The target was a DUF3240 family protein from Noviherbaspirillum.

Target sequence: MTAPCDCLLTLVVPASIEDALLEHLAAHPEWADSLMVSHQDGMGKGAHLVTAMEKVRGRARMALVTMPMQAQQVDVLLASVRHQFPTPALSWWTVPLTAYGRSG

Starting antibody Fv, with the heavy chain (HC) and light chain (LC) each numbered sequentially: VH: QVQLQQSGAELVKPGASVKLSCKASGYTITYDFMYWVKQRPGQGLEWIGEINPATGNTNFNEKFKSKATLTVDKSSSTAYMQLSSLTSEDSAVYYCTRSFIFDYWGQGTLVTVSA VL: DIQMTQSPASLSVSVGETVTITCRASENIGNLLAWYQQKQGKSPQLLVYAASSLKDGVPSRFSGSGSGTQYSLKINSLQSEDFGSYYCQHLDNLPFTFGGGTKLEIK

The predicted pose of the binder on its target:
């Protein structure tokens, strides 16, 4: 049963795990079958600085993975991701959608 | 289509070891955790442990930590569980199942430990 | 370890009746609760995950509910193919333990 997407989930992860995260999510199209990736430098508490260059600069390269989905699926997706990738550098947020559509 | 094909039934003697296989097809084995579950005849399900095929990292139910060893051969897309120092308490059907929600299960492998 | 207490252990019911199976966790599991059906001689099959989400292909007569420590699986208008054993499982903290099971017999 497919209900309309009613939220937008963004996951923020270290760039080093981006490809593996996308592979994991691709195995679960029932949660989200469409996603977008962007890249940013992260600062502060959510950025887990690892390399010597990151520690010197105070910034870390992050991947933002954004997907429309059903709000009721967010918790299981997050639990799955946290289990698969036990990183302290995962953060996330949701934004409610008043409407969602696709041509096609 | 996702399938987990397990190896055939085993009849083994006490004190021996056995290695069970679980071949994954229809998805890439490194995308999700693989899990193993025990079911003794007429009994419920027991979670044995898990392996992340991408890293080789494992976690076990403490009850099975000294009994079971989990491995994966990525090139053959096959997960393995070795059971050591077998006793009659190890006679059971053993299942592999994939992903955090256990959405696909193998058909099970019967292990019978008999003197 | 989180203990899962499942009740009843067995039921005998008629086709067309409504059945409720319950599962209590020893601590809050955050809706990370799955239900499985196992028919005689077969492997378990996922019915419900995340407490209330039906796996694709599961008939709509099945529904899951609950939160915190109390969860239920409901089967409306029971069919003859629904007999077998049912198990809950939490997926919160390791180890991911199962309930003791409910054997559903149809008369």
């Amino acid at each position: 049963m497919t209900a309309p997407c009613d939220c937008l989930l963004t996951l923020v992860v270290p760039a080093s795990i981006e490809d593996a995260l996308l592979e994991h999510l691709a195995a679960h199209p029932e949660w989200a079958d469409s996603l977008m990736v962007s890249h940013q430098d992260g600062m502060g508490k959510g950025a887990h600085l690892v390399t010597a260059m990151e520690k010197v600069r105070g910034r870390a390269r992050m991947a933002l993975v954004t997907m429309p989905m059903q709000a009721q699926q967010v918790d299981v997706l997050l639990a799955s991701v946290r289990h698969q990738f036990p990183t302290p550098a995962l953060s996330w947020w949701t934004v409610p959608l008043t409407a969602y559509g696709r041509s096609g | 289509q996702v399938q987990l094909q397990q190896s055939g039934a085993e009849l083994v003697k006490p004190g021996a070891s056995v290695k069970l296989s679980c071949k994954a097809s229809g998805y890439t084995i490194t995308y999700d955790f693989m899990y193993w579950v025990k079911q003794r005849p007429g009994q419920g399900l027991e979670w044995i442990g898990e392996i992340n095929p991408a890293t080789g990292n494992t976690n076990f139910n403490e009850k099975f930590k000294s009994k079971a060893t989990l491995t994966v051969d990525k090139s053959s897309s096959t997960a393995y569980m070795q059971l050591s120092s077998l006793t009659s308490e190890d006679s059971a059907v053993y299942y592999c199942t994939r992903s955090f929600i256990f959405d696909y299960w193998g058909q099970g492998t019967l292990v019978t430990v008999s003197a | 370890d989180i203990q899962m207490t499942q009740s009843p252990a067995s039921l005998s019911v008629s086709v067309g009746e409504t059945v409720t199976i319950t599962c209590r966790a020893s601590e809050n599991i955050g809706n990370l609760l799955a239900w499985y059906q196992q028919k005689q001689g077969k492997s378990p099959q996922l019915l419900v995950y995340a407490a209330s989400s039906l796996k694709d292909g599961v008939p709509s007569r099945f529904s899951g509910s609950g939160s915190g420590t109390q969860y239920s699986l409901k089967i409306n208008s029971l069919q003859s193919e629904d007999f077998g054993s049912y198990y809950c499982q939490h997926l919160d903290n390791l180890p991911f333990t199962f309930g003791g099971g409910t054997k559903l017999e149809i008369k």

All structures and effects on binding were predicted by computer, and none was measured.

## Step 1: HC Y31N

HC Tyr31, in CDR-H1, lay against target Glu23 and Ala27, and its backbone hydrogen-bonded to target His24. Replacing it with asparagine left the modelled interaction about as strong as before. Asn31 kept the Glu23 contact and the backbone bond but lost Ala27, suggesting that the ring was dispensable. Elsewhere, LC Ser52 gained a hydrogen bond to target Gln72. The starting design remained the current lead.

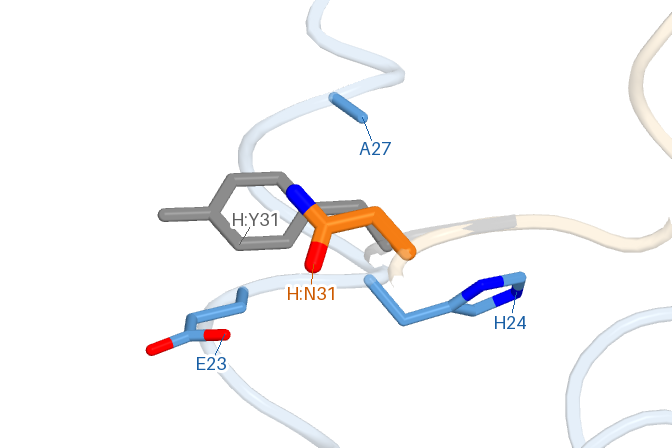
HC Y31N beside target Glu23, His24 and Ala27, with the old side chain in gray, the new one in orange and target residues in blue. Here and below, any dashes link polar atoms that lie close in one sampled model; the text goes by what most predictions agree on, which may be fewer bonds.

## Step 2: HC E50L

HC Glu50, in CDR-H2, rested against target His83 and hydrogen-bonded to it. The leucine variant came out far behind in the prediction. It could not be placed on the target with confidence, so its contacts were unknown. Leucine cannot replace a carboxylate as a hydrogen-bond partner, which probably mattered here.

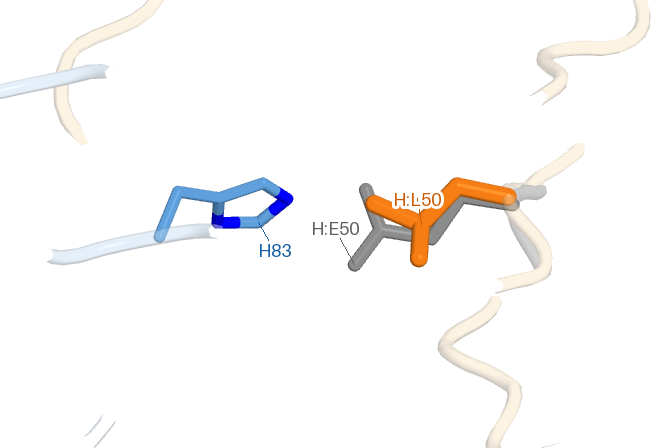
HC E50L, superimposed on the current lead's pose, with target His83.

## Step 3: HC and LC near His83, LC F96Y

LC Phe96, in CDR-L3, also pressed against target His83. With tyrosine there, the design scored level with the current lead. Tyr96 only grazed the histidine, and the bond from LC Ser52 to target Gln72 appeared again. The added hydroxyl seemed to offer nothing useful.

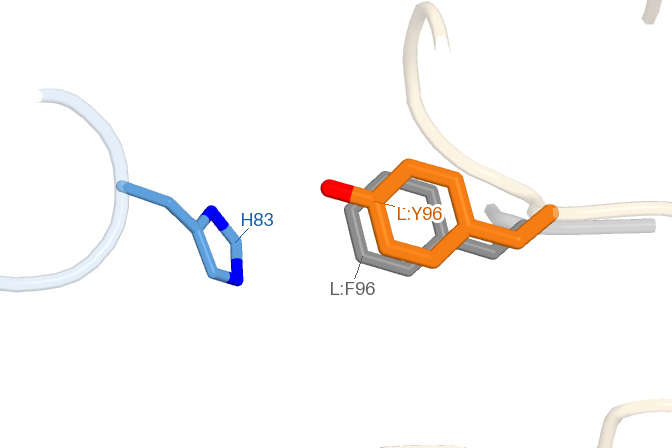
LC F96Y next to target His83.

## Step 4: HC F100H

HC Phe100, in CDR-H3, covered a helical patch formed by target Val76, Ala79, Ser80 and His83. Mutation to histidine was expected to leave affinity essentially unchanged. His100 lost Val76 but retained the rest of the patch, so a smaller, more polar flat ring apparently sufficed. The current lead kept phenylalanine.

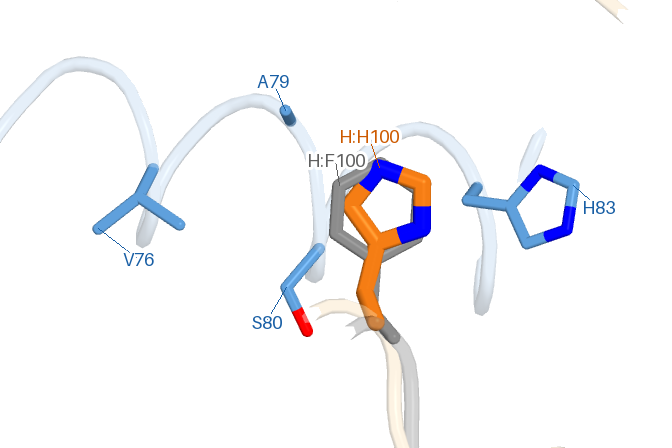
HC F100H with target Val76, Ala79, Ser80 and His83.

## Step 5: HC D32H

HC Asp32, in CDR-H1, hydrogen-bonded to target His24 and His28 and also lay against the latter. When it became histidine, the modelled interaction got weaker. His32 still bonded to His28 and touched both it and Ala27, but the His24 bond was gone, as was the packing of HC Glu50 on target His83. A compact carboxylate probably suited these target histidines better than another imidazole did.

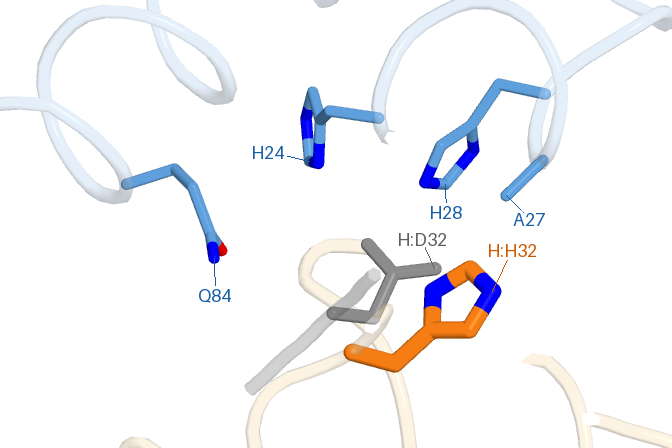
HC D32H among target His24, Ala27, His28 and Gln84.

## Step 6: HC A54G

HC Ala54, in CDR-H2, had no lasting contact with the target. Trimming it to glycine made no real difference to the prediction. Gly54 also stayed clear of the target, consistent with a methyl group that had contributed little.

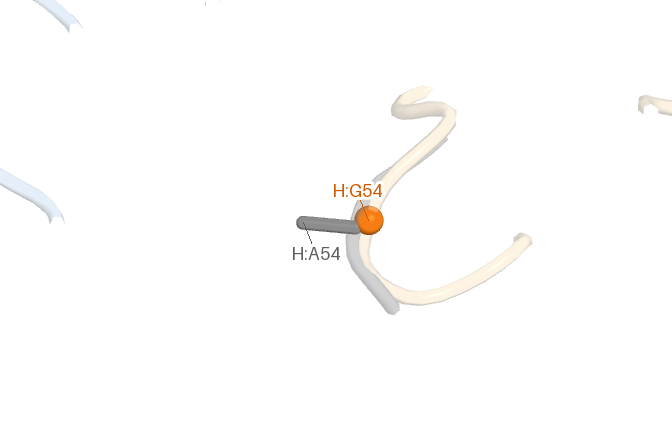
HC A54G, with no target residue near enough to be drawn.

## Step 7: HC Y31F

This mutation removed the hydroxyl from HC Tyr31, the neighbor of target Glu23, His24 and Ala27. The variant came out even with the current lead in the prediction. Like asparagine, phenylalanine kept Glu23 and the backbone bond to His24 while giving up Ala27. Neither the hydroxyl nor the Ala27 contact appeared necessary.

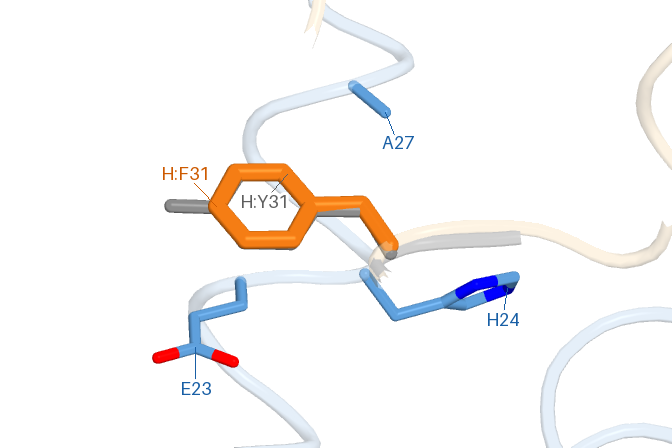
HC Y31F alongside target Glu23, His24 and Ala27.

## Step 8: HC Y31V

Valine was next to replace HC Tyr31 and its contacts with target Glu23, His24 and Ala27. This design scored above the current lead and took its place. Val31 touched Glu23 and kept the backbone bond to His24, while LC Ser52 bonded to target Gln72. Asparagine had produced the same pattern without benefit, so the contacts did not explain the gain. Possibly a short, β-branched side chain steadied the loop.

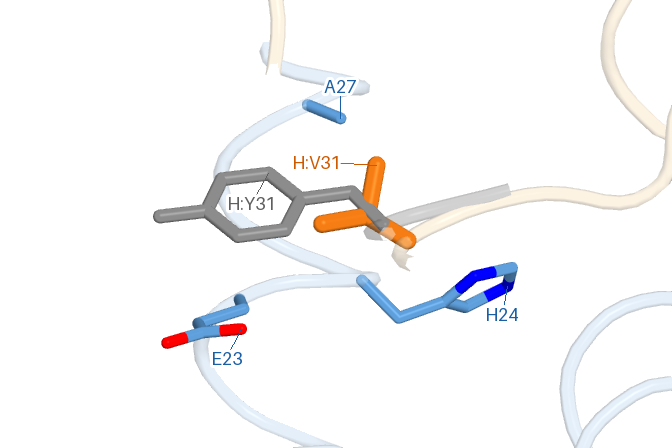
HC Y31V with target Glu23, His24 and Ala27.

## Step 9: HC D32Q

In the new lead, glutamine replaced HC Asp32, the hydrogen-bond partner of target His24 and His28. The mutation was expected to reduce affinity. Gln32 bonded to His28 and touched Ala27, but now bonded to His24 through that residue's backbone.

New contacts nearby did not compensate: HC Val31 met target His24, HC Ile101 met target His28, and HC Arg98 bonded to the backbone of target Ala27. Both replacements for Asp32 were larger and lacked its negative charge, so size, charge or both may have been responsible.

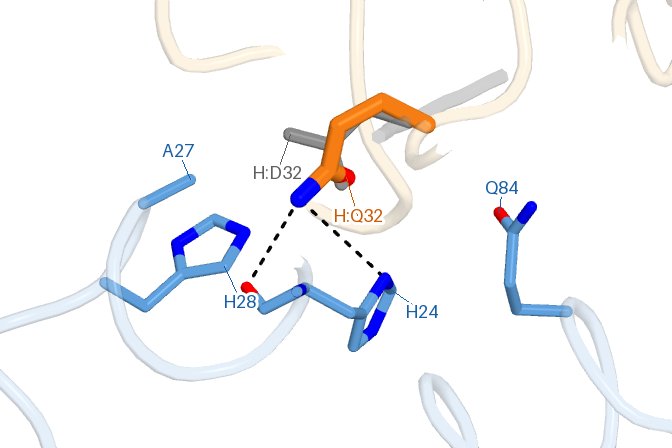
HC D32Q near target His24, Ala27, His28 and Gln84.

## Step 10: HC A54S

HC Ala54, which made no persistent target contact, was changed to serine. Predicted binding stayed about the same. The hydroxyl found no steady partner on the target, and together with the glycine result this suggested a position indifferent to small substitutions.

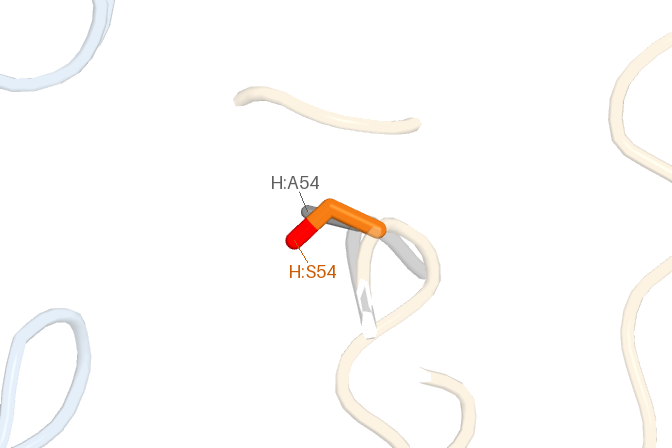
HC A54S, with no target residue within drawing range.

## Step 11: HC F100D

Aspartate replaced the ring of HC Phe100 over target Val76, Ala79, Ser80 and His83. The design fell behind in the prediction. Asp100 hydrogen-bonded to Ser80 and His83 but packed only against Ser80. HC Tyr35 came into contact with target His83, while HC Ile101 left target Trp31. The new bonds probably could not repay the lost coverage and the cost of stripping water from a charged group.

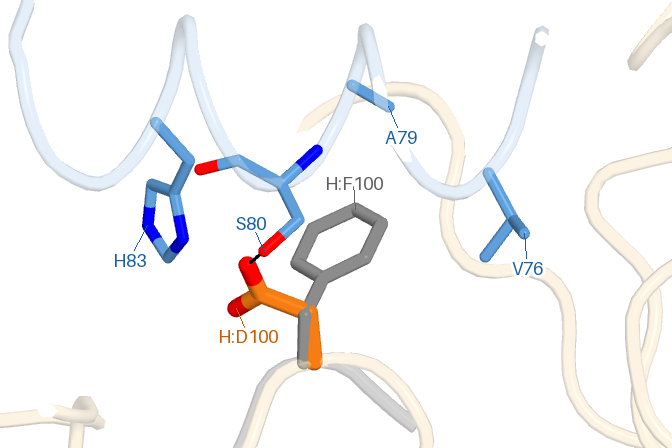
HC F100D facing target Val76, Ala79, Ser80 and His83.

## Step 12: LC S53H

LC Ser53, in CDR-L2, formed a hydrogen bond with target Gln73. Histidine in its place neither strengthened nor weakened the modelled interaction appreciably. His53 touched and bonded to both Gln72 and Gln73, yet was not carried forward. Such polar contacts may merely have replaced equally good ones with water.

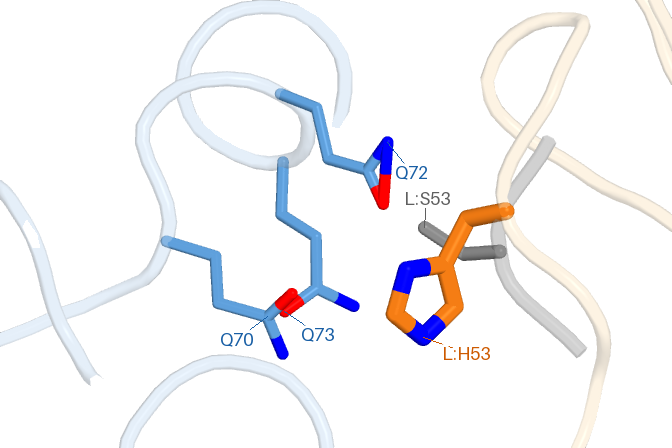
LC S53H with target Gln70, Gln72 and Gln73.

## Step 13: LC L32R

LC Leu32, in CDR-L1, sat against target Val76 and Ala79. The arginine variant scored below the current lead. Arg32 formed a salt bridge with target Asp75 and still touched Ala79, but both it and HC Phe100 lost Val76. Nonpolar cover for that valine seemed to be worth more than the ion pair.

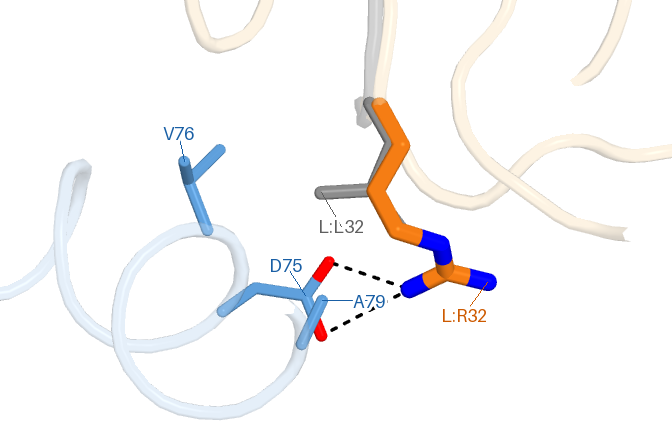
LC L32R beside target Asp75, Val76 and Ala79.

## Step 14: LC F96W

LC Phe96, lying against target His83, was enlarged to tryptophan. The modelled interaction got stronger, and this design became the current lead, retaining HC Val31. Trp96 stayed against His83, and LC Asn31 gained a hydrogen bond to the backbone of target Gln72. The broad indole may have supported the histidine better than phenylalanine or tyrosine, although a subtle shift of the light chain could also have contributed.

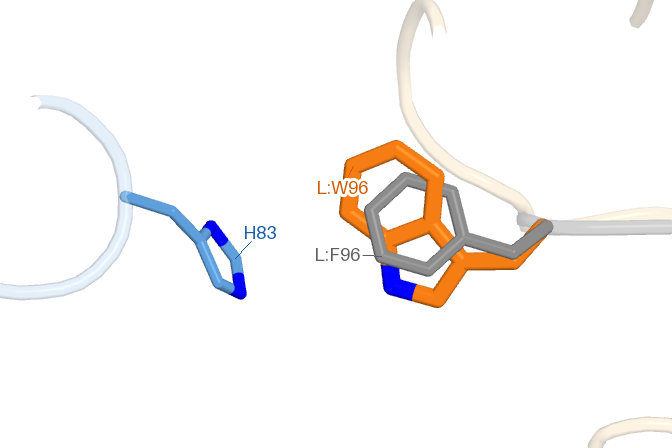
LC F96W with target His83.

## Step 15: HC V31L

HC Val31, which touched target Glu23 and bonded through its backbone to target His24, was lengthened to leucine. A drop in affinity was predicted. Leu31 preserved those contacts and even recovered Ala27, so lost contacts could not account for the result. Valine was the only β-branched residue tried here, and its shape may have mattered more than hydrophobicity alone.

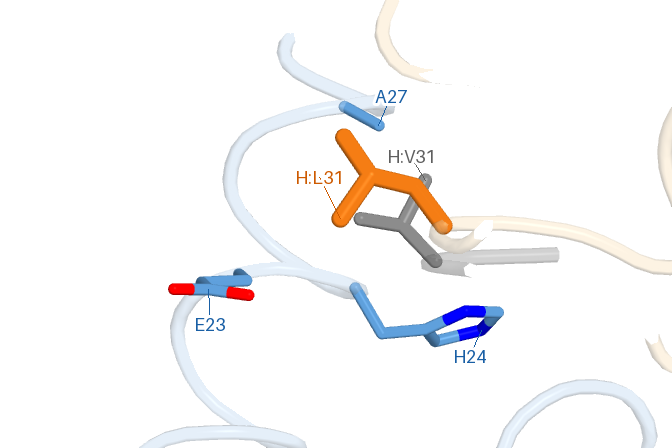
HC V31L next to target Glu23, His24 and Ala27.

## Step 16: HC R98H

HC Arg98, in CDR-H3, only brushed target Ala27 and His28. With histidine substituted, the design scored on a par with the current lead and was not adopted. His98 had no stable target contact. HC Ser99 gained a hydrogen bond to target His28, and HC Ile101 came to lie against the same residue. Meanwhile, HC Asp32 traded its bond to target His24 for packing, and HC Phe33 lost target Gln84. These shifts appeared to cancel out.

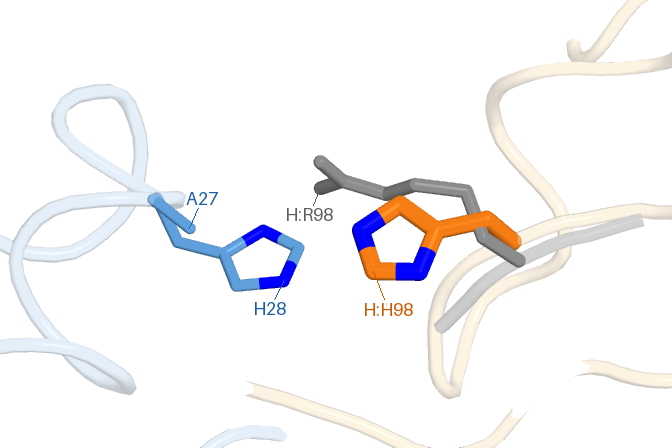
HC R98H near target Ala27 and His28.

## Step 17: HC F100P

Proline replaced HC Phe100 at the patch of target Val76, Ala79, Ser80 and His83. The modelled interaction became much weaker. Pro100 touched only Ser80. HC Asp32 gained packing on target His28, but HC Asn52 lost its bond to target Gln84, HC Ile101 left target Trp31, and LC Ala50 left target Val76. Proline lacked the reach of an aromatic ring and probably also reshaped CDR-H3, which would explain the wider losses.

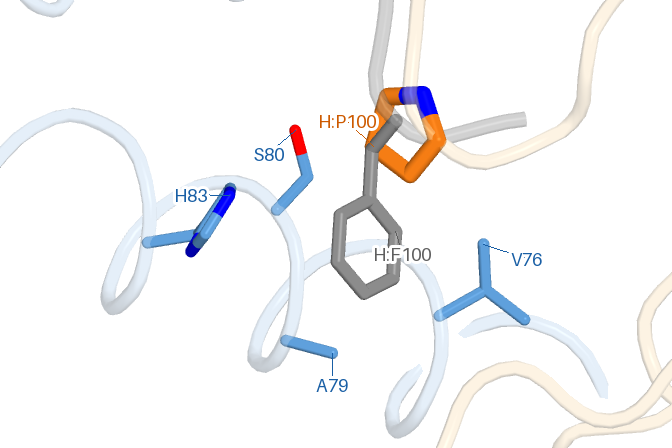
HC F100P with target Val76, Ala79, Ser80 and His83.

## The final design

The best design came from step 14 and carried HC Y31V and LC F96W. It finished far ahead of the starting antibody in the prediction, with a moderately confident interface.

Final sequence: VH: QVQLQQSGAELVKPGASVKLSCKASGYTITVDFMYWVKQRPGQGLEWIGEINPATGNTNFNEKFKSKATLTVDKSSSTAYMQLSSLTSEDSAVYYCTRSFIFDYWGQGTLVTVSA VL: DIQMTQSPASLSVSVGETVTITCRASENIGNLLAWYQQKQGKSPQLLVYAASSLKDGVPSRFSGSGSGTQYSLKINSLQSEDFGSYYCQHLDNLPWTFGGGTKLEIK

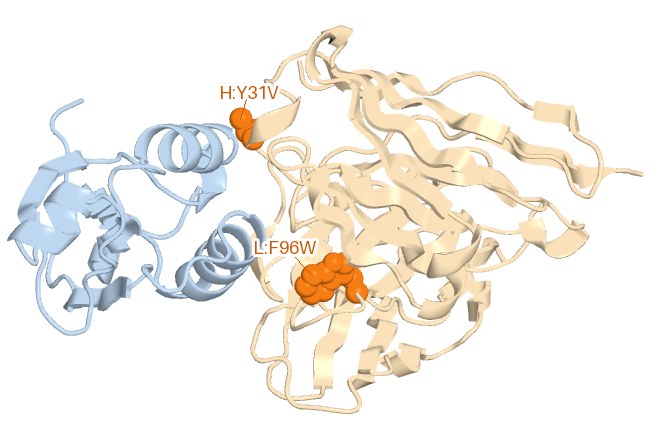
The final complex, with the target in pale blue, the antibody in pale orange and the mutated side chains as orange spheres.

## What the predictions favored

On the target patch of Val76, Ala79, Ser80 and His83, the predictions favored a flat ring at HC 100, either phenylalanine or histidine, with nonpolar LC Leu32 alongside. Target His83 was best served by HC Glu50 as a hydrogen-bond partner and LC Trp96 as a broad aromatic neighbor. Near target Glu23, His24 and His28, short side chains did best: β-branched valine at HC 31 and acidic aspartate at HC 32.

Other modelled contacts were never tested by mutation. HC Phe33 and Asn52 engaged target Gln84, HC Ile101 and LC Tyr49 lay against target Trp31, and LC Asn31, Ala50 and Ser52 bonded to target Gln72. HC Asp103 remained near the like charge of target Glu30. HC 54, HC 98 and LC 53 tolerated the substitutions tried.

The predictions argued against leucine at HC 50, proline at HC 100, larger neutral residues at HC 32 and lengthening HC Val31 to leucine. They also disfavored charged residues at HC 100 and LC 32, where aspartate and arginine gained polar contacts but gave up nonpolar packing.